# Nanobody substitutions against Sm D2

The target is the eukaryotic small nuclear ribonucleoprotein Sm D2.

Target sequence: QEDEEEFQKGPLSVLMHSVKNNSQVLINVRNNHKLLARVKAFDRHCNMVLENVKEMWTEVPKSGKGKKAAKPVNKDRFVSKMFLRGDSVIIVMRNP

Starting nanobody, numbered sequentially along the chain: EVQLVESGGGLVQAGGSLRLSCVASGIRIGKYFMAWYRQPPGNERDWVATISDDGAFYADSVKGRFTVSRDNAKNTLYLQMNSLEPEDTATYYCWDSADDIWGQGTLVTVSS

In silico complex, binder last:
Amino acid sequence: QEDEEEFQKGPLSVLMHSVKNNSQVLINVRNNHKLLARVKAFDRHCNMVLENVKEMWTEVPKSGKGKKAAKPVNKDRFVSKMFLRGDSVIIVMRNP
Amino acid sequence: EVQLVESGGGLVQAGGSLRLSCVASGIRIGKYFMAWYRQPPGNERDWVATISDDGAFYADSVKGRFTVSRDNAKNTLYLQMNSLEPEDTATYYCWDSADDIWGQGTLVTVSS
């Protein structure tokens, strides 16, 4: 059927490439975080086990004083293992 | 109809152990992801552990203390929780990837 061609398109193909080649993907998550990670396992719903995750996001600190807007601050953290539910995924991209 | 029913929660002193069960009905468990999450009071649900045919995976905060397992014959997912800390206090939820459904939760309270 079209399964192999569908497998070569969309987020499943990107996830499979990561598993097969032990390569990183960039994932945009609904909480406005980005994840740079390797995919250890996944399913057809884009649920995935991620390894060596760099989680990145931006915060706008409350100044509290004077009420002027503070500049956004980029944050990150390392997470060795993470389970990501597919319903949290906006887009999955190969890491350029 | 697919249902997940958690049990085994309760009050336990710090350092203690509990074993949670999640009985599935309406589906056969065995080859897709199943997971435990927890929701501390006033906070969002946090991932705890996931099991699949490829193995068991744990959040860093519980690694070495918690063990996820499943018994396909009993259609049941388990979470063995050892060395409990007050920070483990939460409602624990079972989640099933095949139907993307949650159980009702079971409350675990760890007192100091």
């Amino acid at each position: 059927q079209e399964d192999e061609e569908e497998f070569q398109k969309g987020p499943l193909s990107v996830l499979m490439h990561s598993v097969k080649n032990n390569s990183q993907v960039l994932i945009n998550v609904r909480n406005n975080h980005k994840l740079l990670a390797r995919v250890k396992a996944f399913d057809r719903h884009c649920n995935m086990v991620l390894e060596n995750v760099k989680e990145m996001w931006t915060e706008v600190p409350k100044s509290g004083k004077g009420k002027k807007a503070a500049k956004p601050v980029n944050k990150d953290r390392f997470v060795s293992k993470m389970f990501l539910r597919g319903d949290s995924v906006i887009i999955v991209m190969r890491n350029p | 109809e697919v249902q997940l029913v958690e049990s085994g929660g309760g009050l336990v002193q710090a350092g203690g152990s509990l074993r949670l069960s999640c009985v599935a009905s309406g589906i056969r468990i065995g080859k897709y992801f199943m997971a435990w999450y927890r929701q501390p009071p006033g906070n969002e649900r946090d991932w705890v552990a996931t099991i699949s045919d490829d193995g068991a995976f744990y959040a860093d905060s519980v690694k070495g203390r918690f063990t996820v397992s499943r018994d396909n014959a009993k259609n049941t997912l388990y979470l063995q929780m050892n060395s409990l800390e007050p920070e483990d206090t939460a409602t624990y939820y079972c989640w099933d990837s095949a139907d993307d459904i949650w159980g009702q939760g079971t409350l675990v309270t760890v007192s100091s």

All structures and binding outcomes here are computed predictions, and none comes from an experiment.

## 1. W95L

In the starting design, the first template, CDR3 residue W95 packs against target N47, F83 and R85. What does leucine do in its place?

Prediction: The substitution is predicted to be harmless but brings no gain, so the template stays. L95 only grazes target R85, while binder F33 loses target D43 and V49, and binder K63 nears the like-charged target K81. New packing between binder F57 and target A41 may compensate.

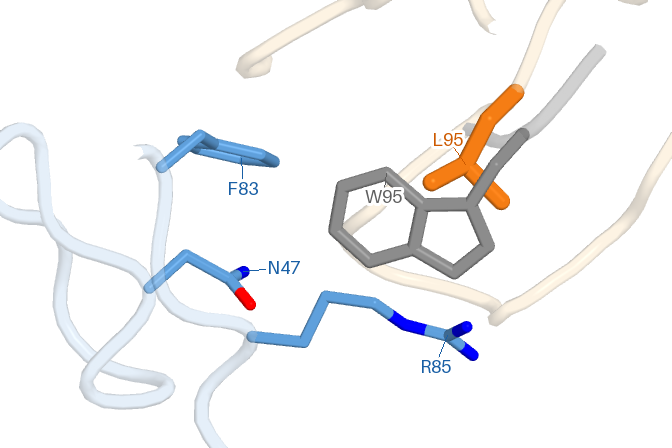
W95L, with the old side chain in gray, the new one in orange and target N47, F83 and R85 in blue. The close-ups each come from a single predicted structure, whose polar contacts are dashed; the discussion ignores those that don't recur across predictions.

## 2. F33V and F57W

F33 in CDR1 covers target A41, F42, D43, N47, V49 and F83, and F57 in CDR2 lies against target V49 and K81. What if the first shrinks and the second grows?

Prediction: This variant is a far poorer predicted binder, with no reliable bound arrangement. Valine may be too short or tryptophan too bulky.

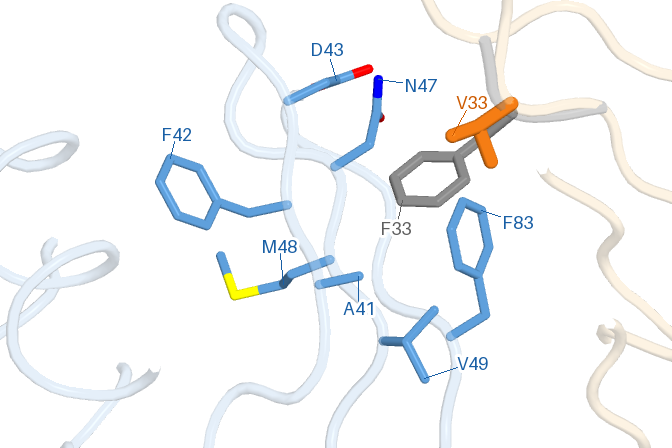
F33V overlaid on the template's pose, with target A41, F42, D43, N47, V49 and F83.

## 3. F33M and D99K

Binder F33 spans that same patch, whereas D99 in CDR3 has no lasting target contact. How do methionine and lysine fare?

Prediction: The variant is a better predicted binder and becomes the template. M33 keeps every partner except target V49, and K99 makes no stable contact. Binder F57 gains target A41, and binder K63 approaches target K81. Flexible methionine may fit the patch well, though neither substitution is tested alone.

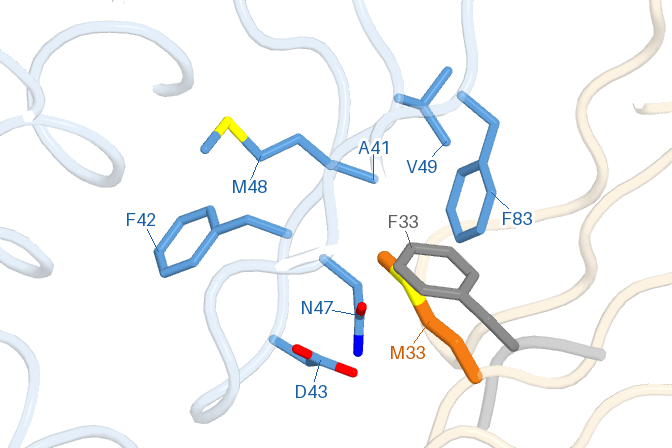
F33M among target A41, F42, D43, N47, V49 and F83.

## 4. M33Q

Binder M33 rests on target A41, F42, D43, N47 and F83. What happens with glutamine, a polar side chain of similar length?

Prediction: It is expected to hurt badly, and the nanobody cannot be placed with confidence. This patch probably favors a nonpolar partner, since burying an amide without matching hydrogen bonds is costly.

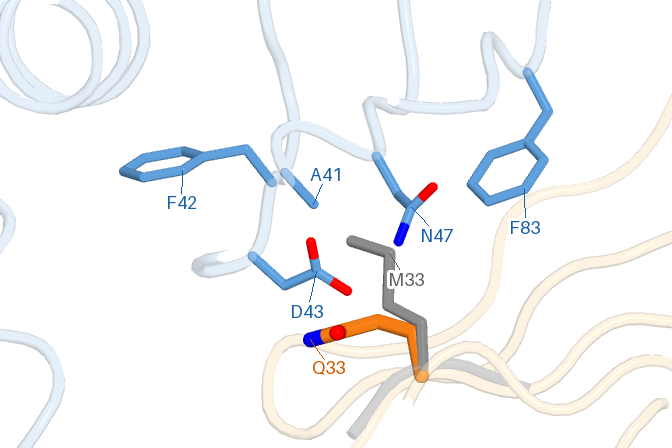
M33Q overlaid on the template's pose, with target A41, F42, D43, N47 and F83.

## 5. F57L and S97R

Binder F57 now packs against target A41 and V49, while S97 in CDR3 grazes target D43, H45 and N47. What follows from leucine and arginine here?

Prediction: The pair is predicted to be very harmful, leaving no dependable pose. Although arginine could in principle pair with target D43, it may not fit, and leucine may weaken the packing at 57.

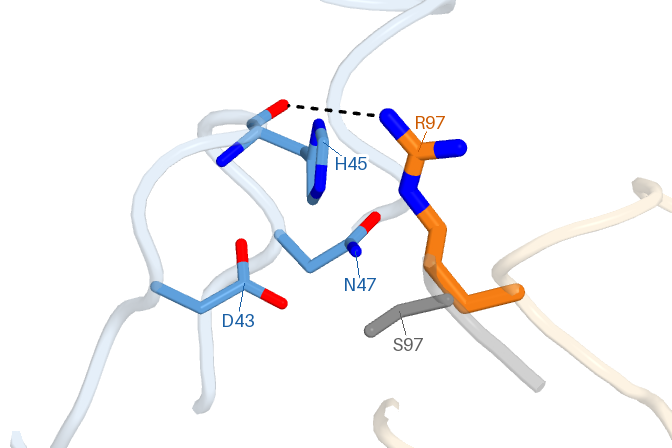
S97R beside target D43, H45 and N47.

## 6. S97N

Binder S97 lightly touches target D43, H45 and N47. How does asparagine, polar and somewhat larger, compare?

Prediction: The variant is a much poorer predicted binder, and its placement is uncertain. That such a modest enlargement costs so much suggests there is little room around serine.

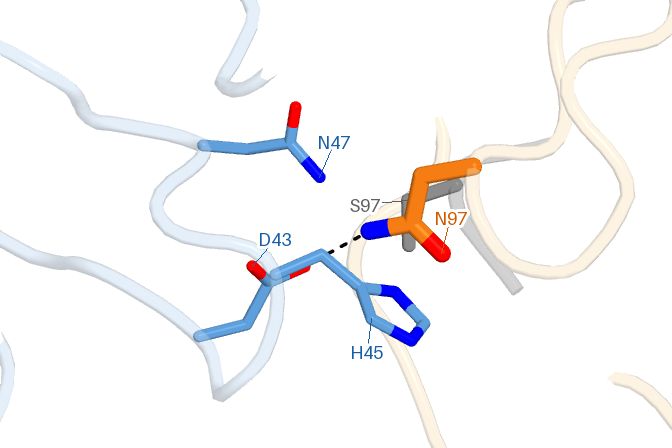
S97N beside target D43, H45 and N47.

## 7. W95F

Binder W95 lies against target N47, F83 and R85. What does a smaller aromatic side chain do?

Prediction: It is expected to hurt greatly. F95 keeps F83 and R85 but loses N47. Binder A35 and Y37 gain contact with target F83, and binder D100 forms a salt bridge with target R85. The contacts do not explain the outcome, since leucine loses more at no predicted cost, albeit on the earlier template.

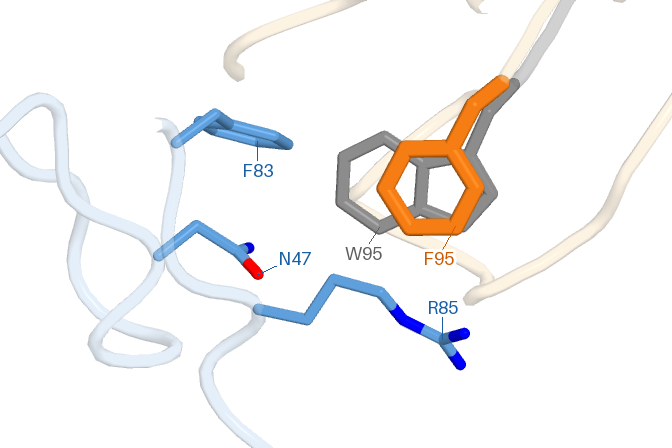
W95F with target N47, F83 and R85.

## 8. M33L and T50V

Binder M33 contacts target A41, F42, D43, N47 and F83, and T50 in CDR2 meets target V49 and F83. What is the effect of branched hydrocarbon side chains at both sites?

Prediction: Together they are predicted to be very harmful, and no convincing complex emerges. Leucine may lack methionine's reach, or the threonine hydroxyl may matter, as valine is nearly the same shape.

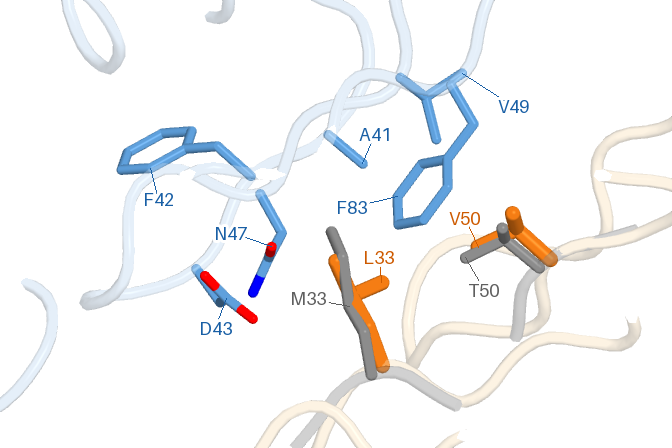
M33L and T50V with target A41, F42, D43, N47, V49 and F83.

## 9. T50W and S97T

Binder T50 sits on target V49 and F83, and binder S97 brushes target D43, H45 and N47. What happens when both grow?

Prediction: The result is a far poorer predicted binder without a settled pose. Tryptophan may crowd the target's strands, and threonine's extra methyl group may be unwelcome at 97.

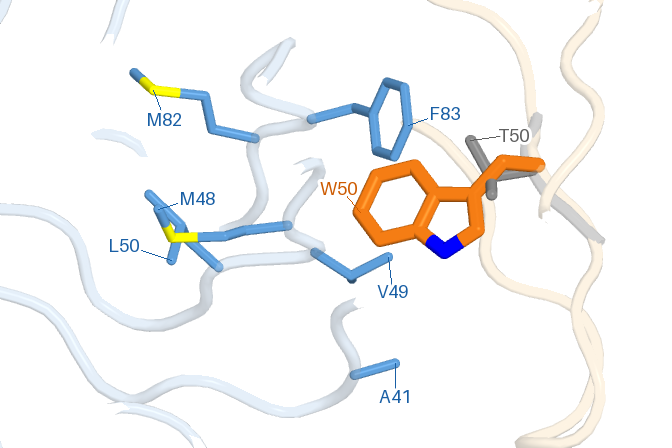
T50W overlaid on the template's pose, with target A41, M48, V49, L50, M82 and F83.

## 10. S97G

Binder S97 makes only light contact with target D43, H45 and N47. What if its side chain is removed?

Prediction: Removal is expected to hurt severely. G97 does form a backbone hydrogen bond to target N47, while binder Y37 gains target F83 and binder D100 makes a salt bridge with target R85. Losing the hydroxyl or loosening CDR3 may outweigh these gains.

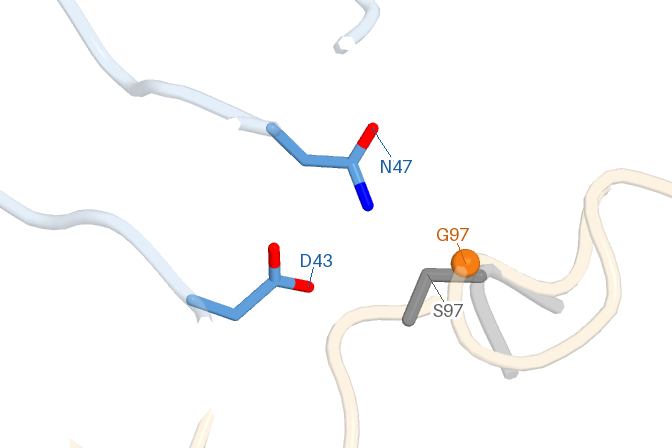
S97G with target D43 and N47.

## 11. Y32N and S52T

Y32 in CDR1 leans on target R44, and S52 in CDR2 just reaches target A41. How do asparagine and threonine compare?

Prediction: The pair is predicted to be helpful, and this variant becomes the template. N32 has no persistent target contact and T52 still only grazes A41, so their own contacts do not explain the gain. Binder S97 hydrogen-bonds to target D43 in this template, which may reflect a subtle repositioning.

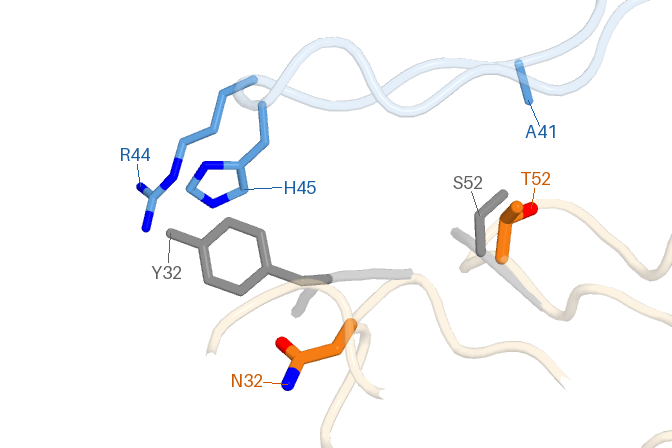
Y32N and S52T with target A41, R44 and H45.

## 12. F57W and D100Y

Binder F57 rests on target A41 and V49, while D100 in CDR3 lies near target D87, another negative charge. What do tryptophan and tyrosine do here?

Prediction: They make a much poorer predicted binder with no trustworthy pose. Any relief of repulsion is apparently outweighed, perhaps by bulk. Both variants carrying F57W fare badly, but neither isolates it.

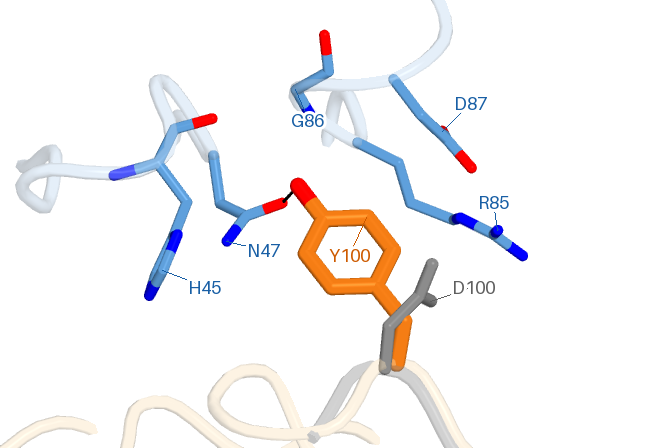
D100Y with target H45, N47, R85, G86 and D87.

## 13. S97R

Binder S97 now hydrogen-bonds to target D43. How does arginine fare as the only substitution?

Prediction: It is predicted to be highly harmful, and the complex is poorly defined. An opposite charge seems unable to make up for placing a long side chain where serine fits closely.

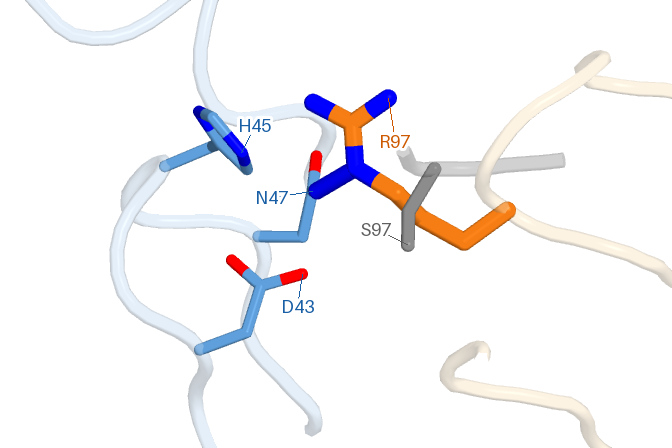
S97R with target D43, H45 and N47.

## 14. T50F and S97Y

Binder T50 packs against target F83, and binder S97 bonds to target D43. What comes of aromatic rings at both positions?

Prediction: They are expected to hurt greatly, with no clear binding mode remaining. Crowding is plausible at either site, and tyrosine's hydroxyl probably lies too far out to replace serine's.

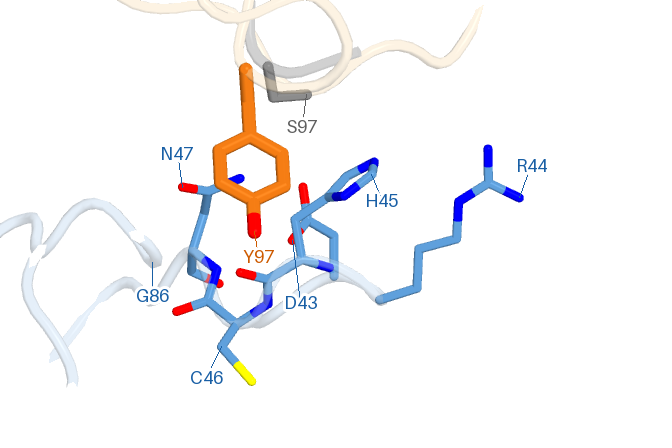
S97Y overlaid on the template's pose, with target D43, R44, H45, C46, N47 and G86.

## 15. Y58E and A98H

Y58 in CDR2 brushes target K81, and A98 in CDR3 brushes target H45. What is the effect of glutamate and histidine?

Prediction: The pair is predicted to be harmless, with no advantage, and the template is unchanged. Each new residue keeps the same glancing contact, and E58 forms no salt bridge with target K81. Both positions probably lie on the tolerant rim of the interface.

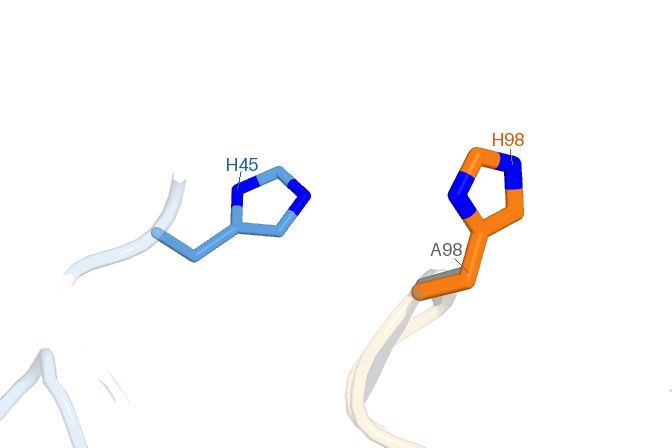
A98H beside target H45.

## 16. F57L and S97L

Binder F57 covers target A41 and V49, and binder S97 hydrogen-bonds to target D43. What if both become leucine?

Prediction: The variant is a far poorer predicted binder and cannot be reliably positioned. Leucine's side chain offers D43 no hydrogen bond, and losing the ring at 57 may add to the cost.

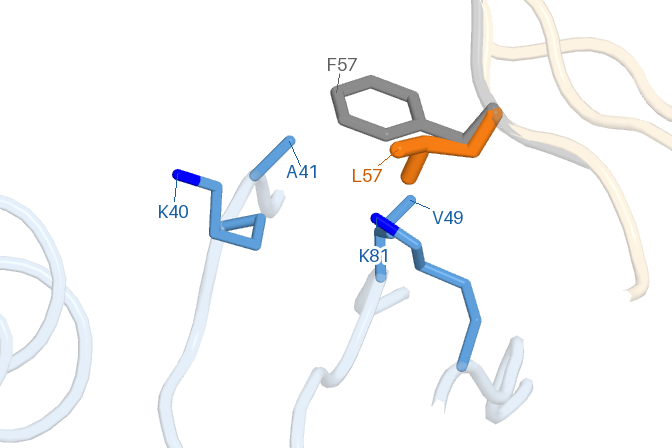
F57L overlaid on the template's pose, with target K40, A41, V49 and K81.

## 17. F57V

Binder F57 lies across target strand residues A41 and V49. How does valine, smaller but still hydrophobic, compare?

Prediction: The substitution is predicted to be very harmful. V57 packs against target V49 and K81 but no longer reaches A41. The site seems to need the breadth of the phenyl ring as well as its nonpolar character.

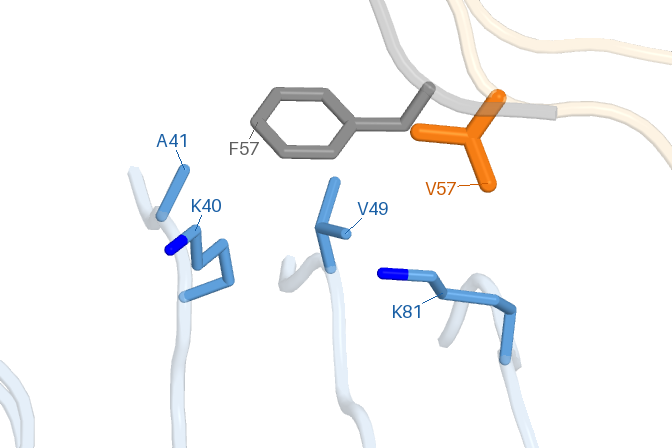
F57V with target K40, A41, V49 and K81.

## 18. G55R

G55 in CDR2 has no regular contact with the target. What does arginine do there?

Prediction: It is expected to help, and the variant becomes the template. R55 hydrogen-bonds to the backbone of target K40. Its long side chain probably adds an anchor by donating to the carbonyl oxygen, which is possible even though both residues are positively charged.

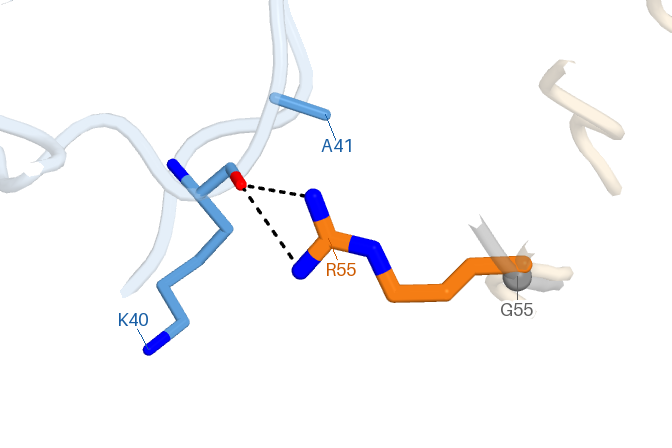
G55R with target K40 and A41.

## The final design

The best design overall is variant 18, which carries Y32N, F33M, S52T, G55R and D99K. It is a far better predicted binder than the starting nanobody, and its interface is modelled with confidence.

Final sequence: EVQLVESGGGLVQAGGSLRLSCVASGIRIGKNMMAWYRQPPGNERDWVATITDDRAFYADSVKGRFTVSRDNAKNTLYLQMNSLEPEDTATYYCWDSAKDIWGQGTLVTVSS

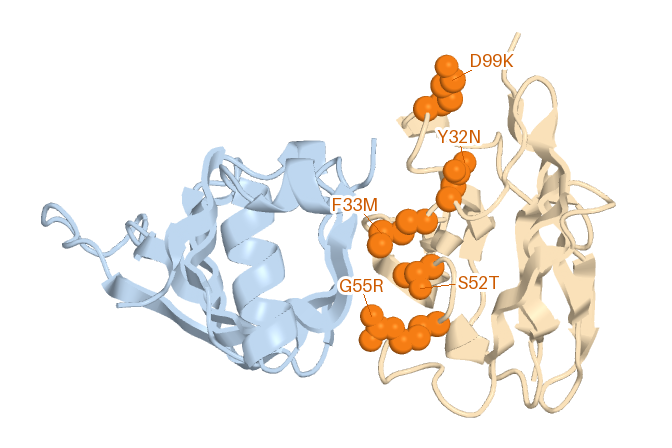
The whole final complex, with the target in pale blue, the binder in pale orange and the side chains that differ from the start as orange spheres.

## What Sm D2 wants from a binder

The predictions favor closely fitted, largely nonpolar packing on the target's strands. Target F83 is central, contacted by binder M33, Y37, W47, T50 and W95. Framework W47 also covers target K81 and M82, while binder W95 and W102 lie against target R85. Binder D100 forms a salt bridge with R85, despite sitting near target D87.

At binder position 33, the predictions favor methionine, or the original phenylalanine, over polar glutamine. At 57 they favor phenylalanine, which spans target K40, A41 and V49. Tryptophan is the safest choice at 95, where leucine is tolerated in the starting design but phenylalanine is costly later. Threonine is the cautious choice at 50, although its replacements appear only alongside other substitutions.

The favored polar anchors are serine at 97, bonded to target D43, and arginine at 55, reaching the backbone of target K40. Binder positions 58 and 98 appear to have more freedom. The main things to avoid are an amide at 33, a small side chain at 57 and the replacement of S97, since every variant that alters this serine is a far poorer predicted binder.